User: What chemical problem does this site on the Fido domain-containing protein pose for a binder?

Model: Its largely helical surface mixes nonpolar side chains with acidic and basic ones, so a binder must cover greasy patches while accommodating nearby charges. All structures and outcomes here are model predictions, untested by experiment.

User: Here is the target: MSRPVEYLDLDDVLSLARSLLGDPPPIRDVGLLGSAVARPQTSVFGEDAYPDVHSKAAALLQSIVNNHPLVDGNKRLGWLATAVFLELNGVRASSATNDEVFDFVIWVTSSNPELDAIVHRLRLIVGSEVES

The starting minibinder, our first working design, is: EEEEREREREREAEEELEEMMDRILKLVLALLRLMGVDPSEKLLNPIYKELSKEFKKKPDKFFAGRDGKKFFIEMLAEALKEL

Modelled complex:
Amino acid sequence: MSRPVEYLDLDDVLSLARSLLGDPPPIRDVGLLGSAVARPQTSVFGEDAYPDVHSKAAALLQSIVNNHPLVDGNKRLGWLATAVFLELNGVRASSATNDEVFDFVIWVTSSNPELDAIVHRLRLIVGSEVES
Amino acid sequence: EEEEREREREREAEEELEEMMDRILKLVLALLRLMGVDPSEKLLNPIYKELSKEFKKKPDKFFAGRDGKKFFIEMLAEALKEL
């Protein structure tokens, strides 16, 4: 029996942003942040657009990094929110080395890869959940 | 007998807290790497001290479900404030 996914809401991410980046956080567009936070839950005709934890995490990261909801700190907040989401859902994002995280986040931002490529590399650095 | 069981429960609770603190500290270290900031005892010791204080307020913590989410995020936020 699969466990329900534990999602972050906008209040969760705003709390992280205030702690990480200052109060008030340097938000450029709160609507874009809300959209990024909601993306992992996207459903079409009752089916998940992002069917597993890693694809949901990758979508969250991609949206924050690419849509720039903040004036500054999009990479930091993007990874932090993604890592928290993974940890809440049985994937040890904390097991990735600091260099793996740095290289991954820089690659996502500088190369703007397709979502499938982001998911693939994310699995390599944080590992899989217990049963796929 | 009863004291021994109580001590054992305290040890197990402390081990769970240390594991959760380790996870949070590792997430903070990755963030410091993204920021280009070298970690030091001067930077990390206040974080560890604050987390230890906050965890002792909730000795039977489990990191699942809605309450576990809020607790994990709250503790991480406390660690980040010390940066």

It meets the target through helices 1 and 3. What does Arg33Glu + Arg66His do to it?

Model: The modelled interaction gets weaker. Arg33 in helix 1 forms a salt bridge with target Asp99, whereas glutamate sets like charges together, a likely cost. In helix 3, His66 loses a marginal contact with target Glu6.

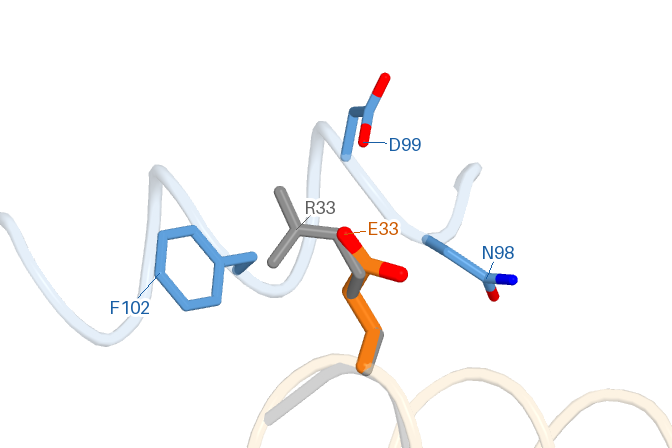
Arg33Glu near target Asn98, Asp99 and Phe102, with the old side chain gray, the new orange and target residues blue. These views use one predicted model apiece and draw its polar contacts as dashes; a bond that most other predictions lack is treated as absent in the text.

User: What about Lys69Ala + Leu80Tyr?

Model: This variant is much less likely to bind, by the model. Alanine removes helix 3's salt bridge to target Glu6, though binder Arg66 finds other acidic partners. Tyr80 keeps leucine's contacts with target Ser19 and Leu20. Lost charge or added bulk could be responsible.

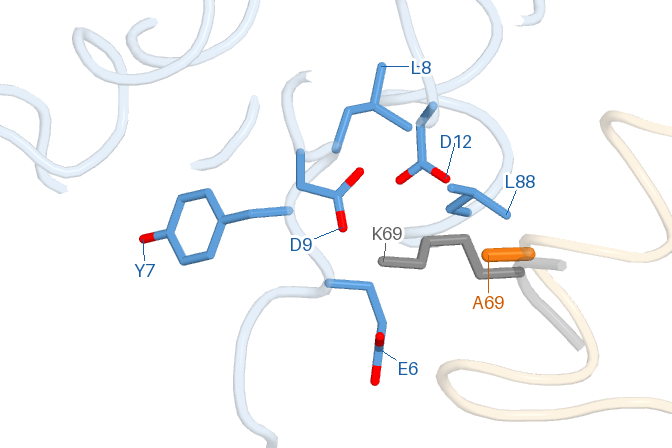
Lys69Ala near target Glu6 and Leu88.

User: And Arg23Gly + Lys26Glu + Leu27Val + Ala30Val, all in helix 1?

Model: Expect a far weaker binder. Gly23 loses the salt bridge to target Glu87, Val27 trades target Ala93 and Ser94 for Ala83, and Val30 loses a backbone hydrogen bond to target Asn98. Glycine and valine also tend to destabilize helices.

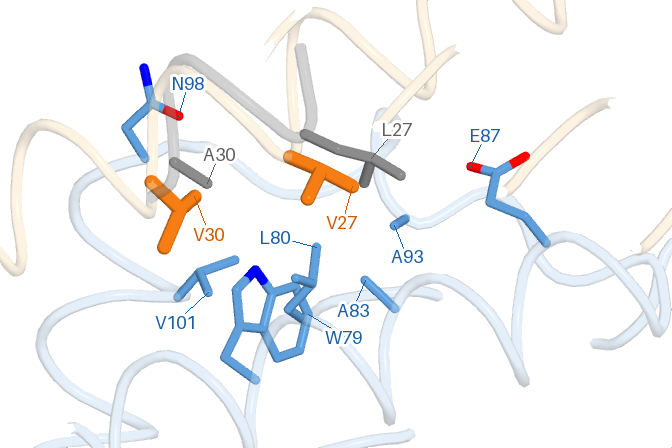
Leu27Val and Ala30Val near target Trp79, Ala83, Ala93 and Val101.

User: How does Arg23Met + Ala30Glu + Arg33Asn + Ile73Ser fare?

Model: It is predicted to be very harmful, with no reliable placement on the target. Plausibly, it suffers from removing both arginines' salt bridges, putting charge against target Val101 and shrinking a nonpolar contact in helix 3.

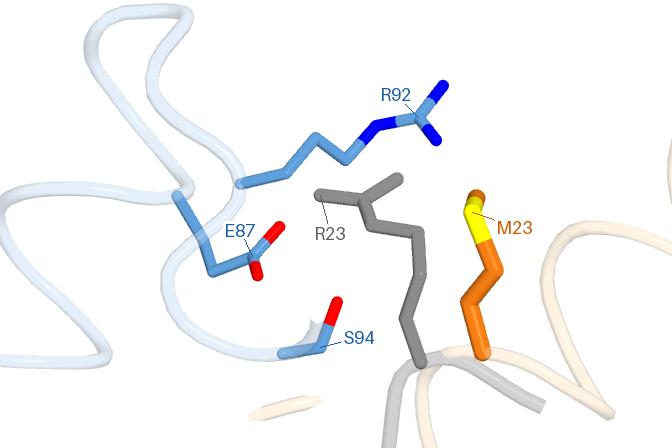
Arg23Met near target Glu87 and Arg92, overlaid on the working design's pose.

User: What happens with Leu27Phe + Leu80Arg?

Model: The modelled interaction gets much weaker, and the binding geometry becomes uncertain. Phenylalanine may crowd target Ala93 and Ser94, while arginine brings charge to a nonpolar contact with target Leu20.

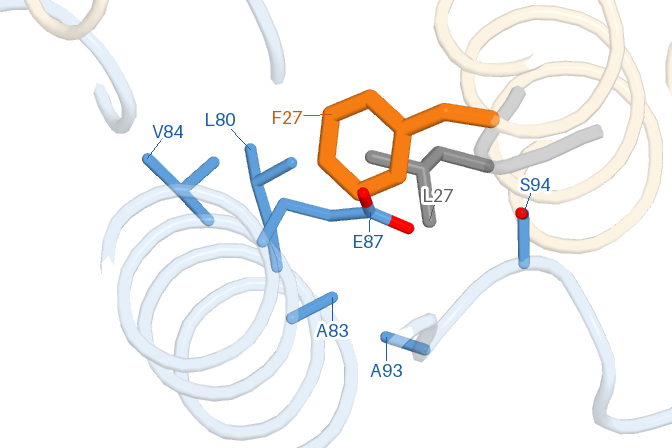
Leu27Phe near target Ala93 and Ser94.

User: And Arg33Gln + Leu34Lys + Ile73Arg + Leu80Asp?

Model: Binding is far less likely, by the model, which finds no convincing arrangement. Three nonpolar interface residues become charged, including Leu34, which normally nestles against target Trp79, Val101, Phe102 and Val105. Burying charges there would probably be costly.

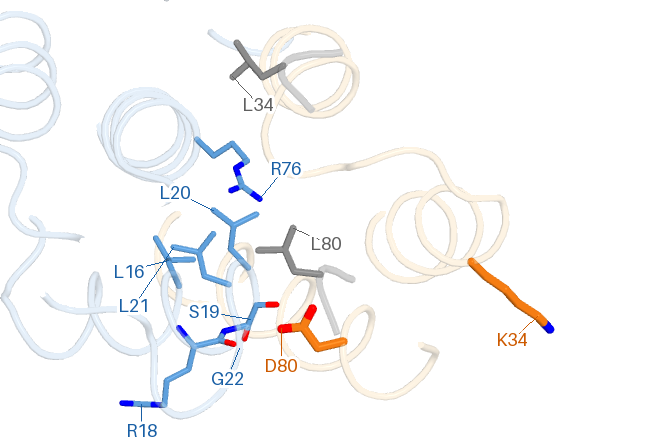
Leu34Lys and Leu80Asp with target Ser19, Leu20 and Arg76, overlaid on the working design's pose.

User: What does Ile73Ser + Ala77Ser do?

Model: The pair is predicted to be strongly harmful. Ile73 rests against target Asp12, Leu16 and Val84, and serine holds none of them. Position 77 only grazes target Ser19 either way, so lost packing at 73 is the likelier cause.

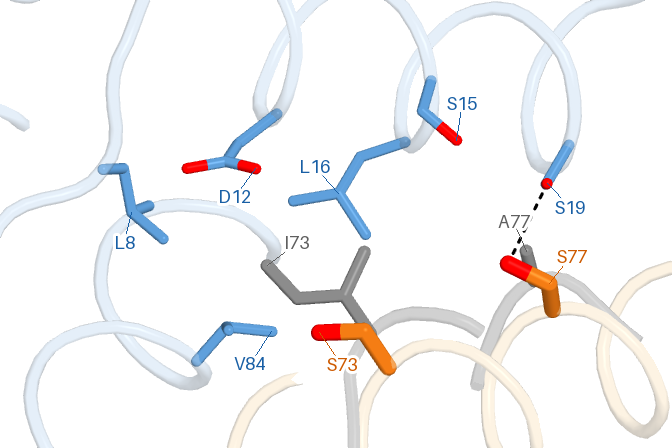
Ile73Ser and Ala77Ser near target Leu16, Ser19 and Val84.

User: How about Leu29Met + Leu76Gln + Ala77Lys + Leu80Tyr?

Model: A much weaker binder is expected. Lys77 gains a hydrogen bond to target Ser15 and Tyr80 reaches target Leu80. But Gln76 shifts from target Leu80 to Val84, which binder Ile73 stops touching. A polar amide and a bulky ring may suit this greasy patch poorly.

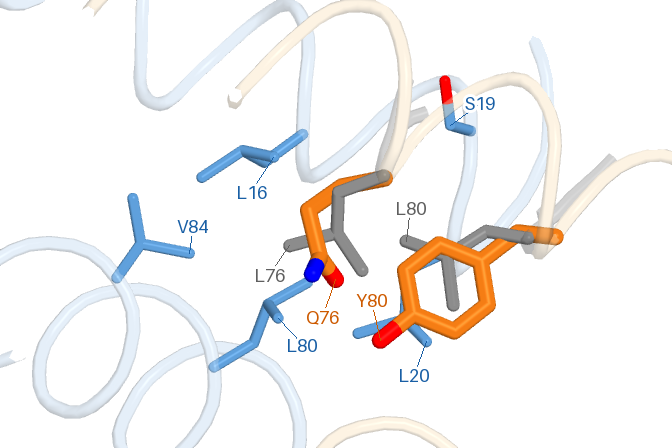
Leu80Tyr and Leu76Gln near target Leu20, Leu80 and Val84.

User: What about Lys26Pro + Leu80Val?

Model: This is predicted to be harmless, with no clear gain, so the working design stays. Pro26 still touches target Ser94, and Val80 keeps target Ser19 and Leu20. Proline often disrupts helices, yet is tolerated here, although binder Leu27 loses its contacts with target Ala93 and Ser94.

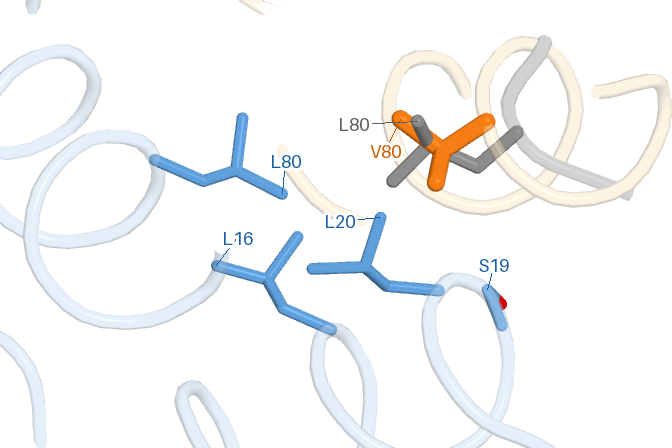
Leu80Val near target Ser19 and Leu20.

User: And Arg23Lys + Leu34Asn + Lys69Arg + Leu80Ile?

Model: The modelled interaction weakens sharply. Arg69 forms salt bridges with target Glu6, Asp9 and Asp12, but Lys23 loses the one to target Glu87. Asn34 gives up target Arg76, Trp79, Phe102 and Val105, suggesting that extra ion pairs cannot replace this packing.

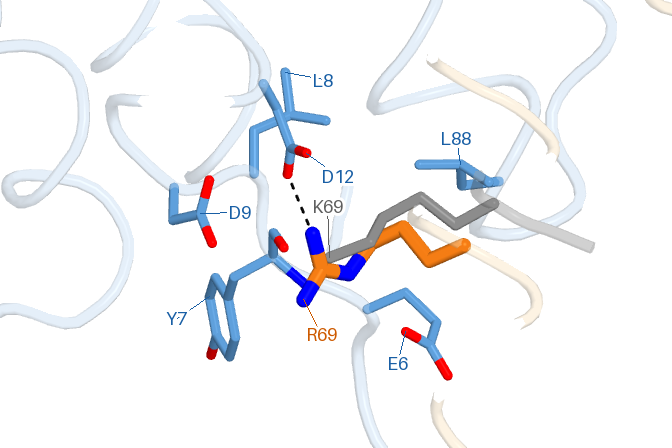
Lys69Arg near target Glu6, Asp9 and Asp12.

User: What does Ala30Leu + Met35Phe + Arg66Ala + Phe72Lys give?

Model: It gives a variant far less likely to bind, by the model, with no dependable pose. Leucine may not fit where Ala30 meets target Asn98 and Val101. Met35 against target Arg76 and Phe72 against target Glu87 also change, so the cause is unresolved.

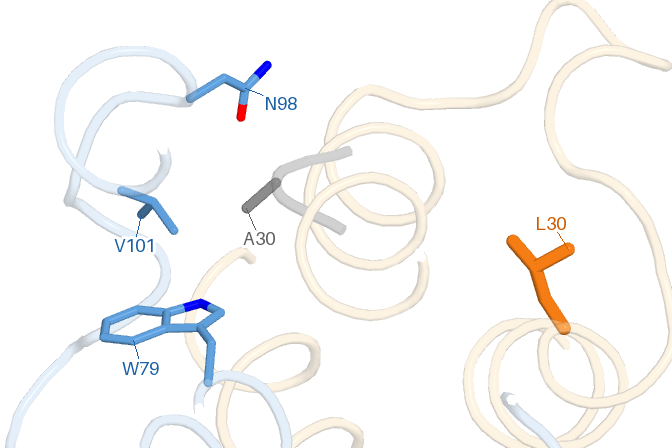
Ala30Leu near target Trp79, Asn98 and Val101, overlaid on the working design's pose.

User: How does Ala30Gly + Arg33Tyr + Leu76Val + Lys81Leu compare?

Model: It is expected to be a weaker binder. Gly30 keeps the backbone hydrogen bond but loses target Val101, and Tyr33 swaps the salt bridge to target Asp99 for a hydrogen bond. New packing by Val76 and Leu81 apparently does not compensate.

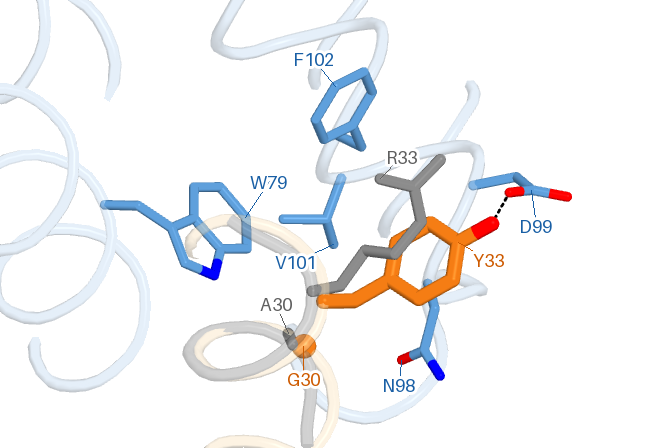
Arg33Tyr and Ala30Gly near target Asn98, Asp99 and Val101.

User: And Ala30Val + Arg33Lys + Leu34Lys + Leu80Val?

Model: These are predicted to be very harmful together, leaving the pose unsettled. Val80 is tolerated elsewhere and Lys33 retains the charge, so suspicion falls on Lys34 among the target's nonpolar side chains and the bulkier Val30.

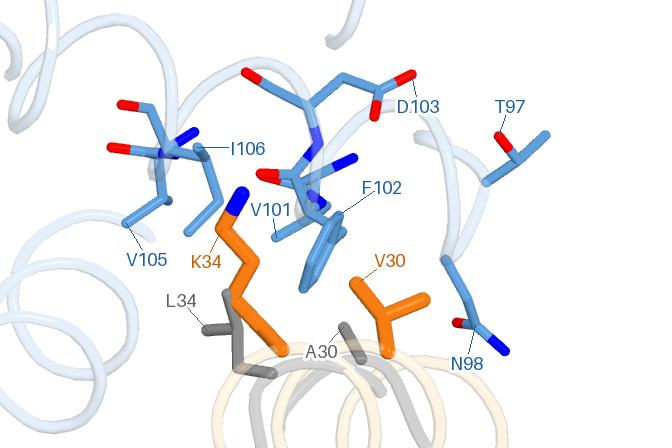
Leu34Lys and Ala30Val near target Val101, Phe102 and Val105, overlaid on the working design's pose.

User: What about Arg66Met + Leu80Ile?

Model: The modelled interaction is essentially unchanged, and neither substitution is kept. Met66 drops only a glancing contact with target Glu6. Ile80 preserves target Ser19 and Leu20 and adds target Leu80, suggesting that compact aliphatic residues are interchangeable here.

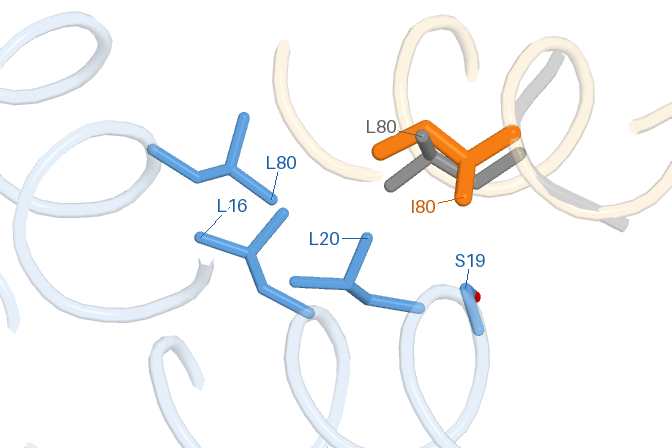
Leu80Ile near target Ser19, Leu20 and Leu80.

User: What happens with Arg23Lys + Arg66Leu + Lys69Glu + Lys81Trp?

Model: The model makes binding much less likely and cannot place the binder confidently. Glu69 reverses the charge facing target Glu6, near other acidic residues, so repulsion is plausible, though the other substitutions may contribute.

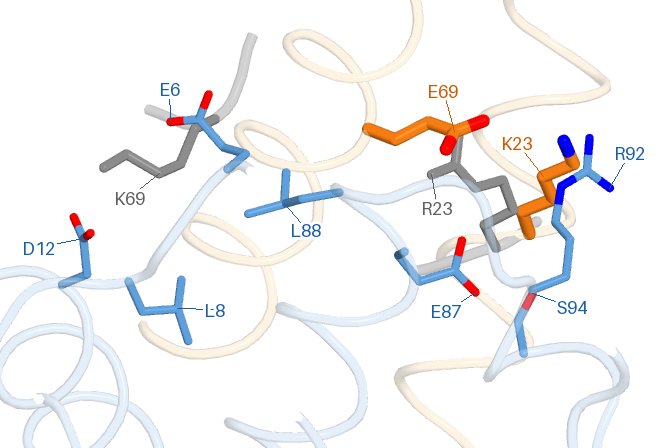
Lys69Glu and Arg23Lys near target Glu6 and Glu87, overlaid on the working design's pose.

User: And Leu31Tyr + Leu34Ile + Phe72Asn + Ile73His?

Model: A far weaker binder is expected, with no trustworthy pose. Tyrosine adds bulk against target Arg76 and Leu80, isoleucine changes the shape at 34, and helix 3 loses two nonpolar side chains. Their effects cannot be separated.

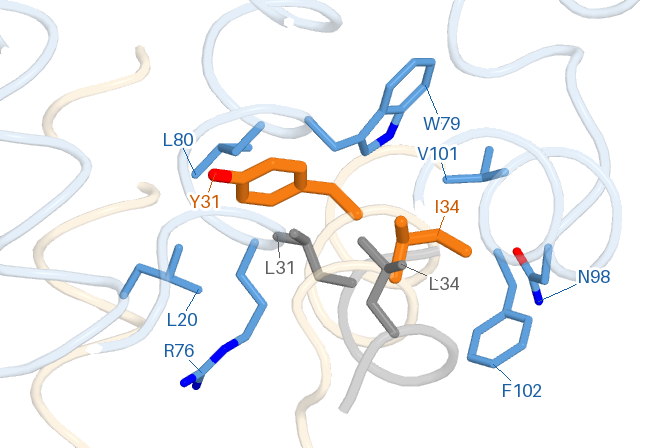
Leu34Ile and Leu31Tyr near target Arg76, Trp79 and Phe102, overlaid on the working design's pose.

User: What does Leu29Glu + Leu31Gln do?

Model: The modelled interaction gets stronger, and this becomes the working design. Leu29 only brushes target Asn98, whereas Glu29 hydrogen-bonds to it. Gln31 keeps leucine's packing on target Arg76 and Leu80, adds target Leu20 and hydrogen-bonds to that arginine's backbone. Both new polar groups find partners, which may explain the gain.

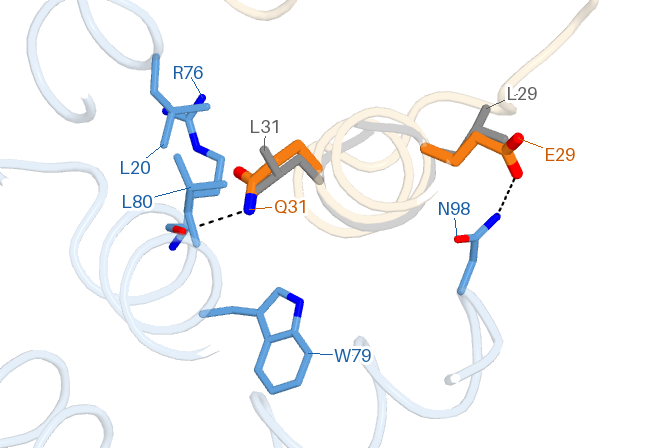
Leu31Gln and Leu29Glu near target Leu20, Arg76 and Asn98.

User: On that design, what about Arg33Lys + Leu43Ile + Leu76Met + Lys81Asp?

Model: The set is predicted to be helpful, and all four are carried forward. Lys33 keeps the salt bridge to target Asp99 and also packs against it. Flexible Met76 adds target Leu80 to leucine's contact with target Leu16, and Asp81 turns a faint touch on target Ser19 into a hydrogen bond. Position 43, in helix 2, has no lasting target contact either way. No single substitution can take the credit.

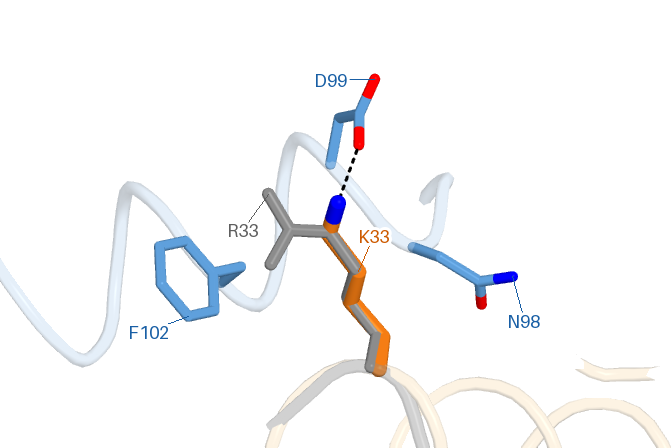
Arg33Lys near target Asn98, Asp99 and Phe102.

User: Which design is best overall?

Model: That one, combining Leu29Glu + Leu31Gln + Arg33Lys + Leu43Ile + Leu76Met + Lys81Asp. It is expected to bind more strongly than the start, and its interface is confidently predicted.

Its sequence is: EEEEREREREREAEEELEEMMDRILKLVEAQLKLMGVDPSEKILNPIYKELSKEFKKKPDKFFAGRDGKKFFIEMMAEALDEL

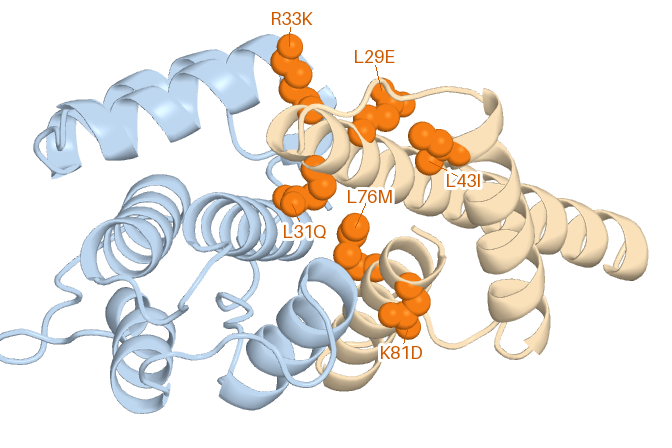
The final complex, target pale blue and binder pale orange, with side chains that differ from the start as orange spheres.

User: So what does this target want from a binder?

Model: The predictions favor nonpolar packing from two helices, bordered by matched polar groups, though every variant changes several positions, so individual preferences are inferences.

In helix 1, they favor Leu34 against target Trp79, Phe102 and Val105, a small Ala30 beside target Val101, and Leu27 near target Ala93. Arg23 and a positive residue at 33 pair with target Glu87 and Asp99, while Gln31 hydrogen-bonds to the backbone of target Arg76.

In helix 3, they favor Phe72, Ile73, Met76 and a compact aliphatic residue at 80 over the target's Leu16, Leu20, Leu80 and Val84. Lys69 and Lys70 meet the acidic patch around target Asp12, and Asp81 hydrogen-bonds to target Ser19. Positions 26 and 66 look more forgiving.

The predictions argue against polar or charged residues at 34 and 73, charge or a large ring at 80, extra bulk at 30, and acidic residues at 33 or 69.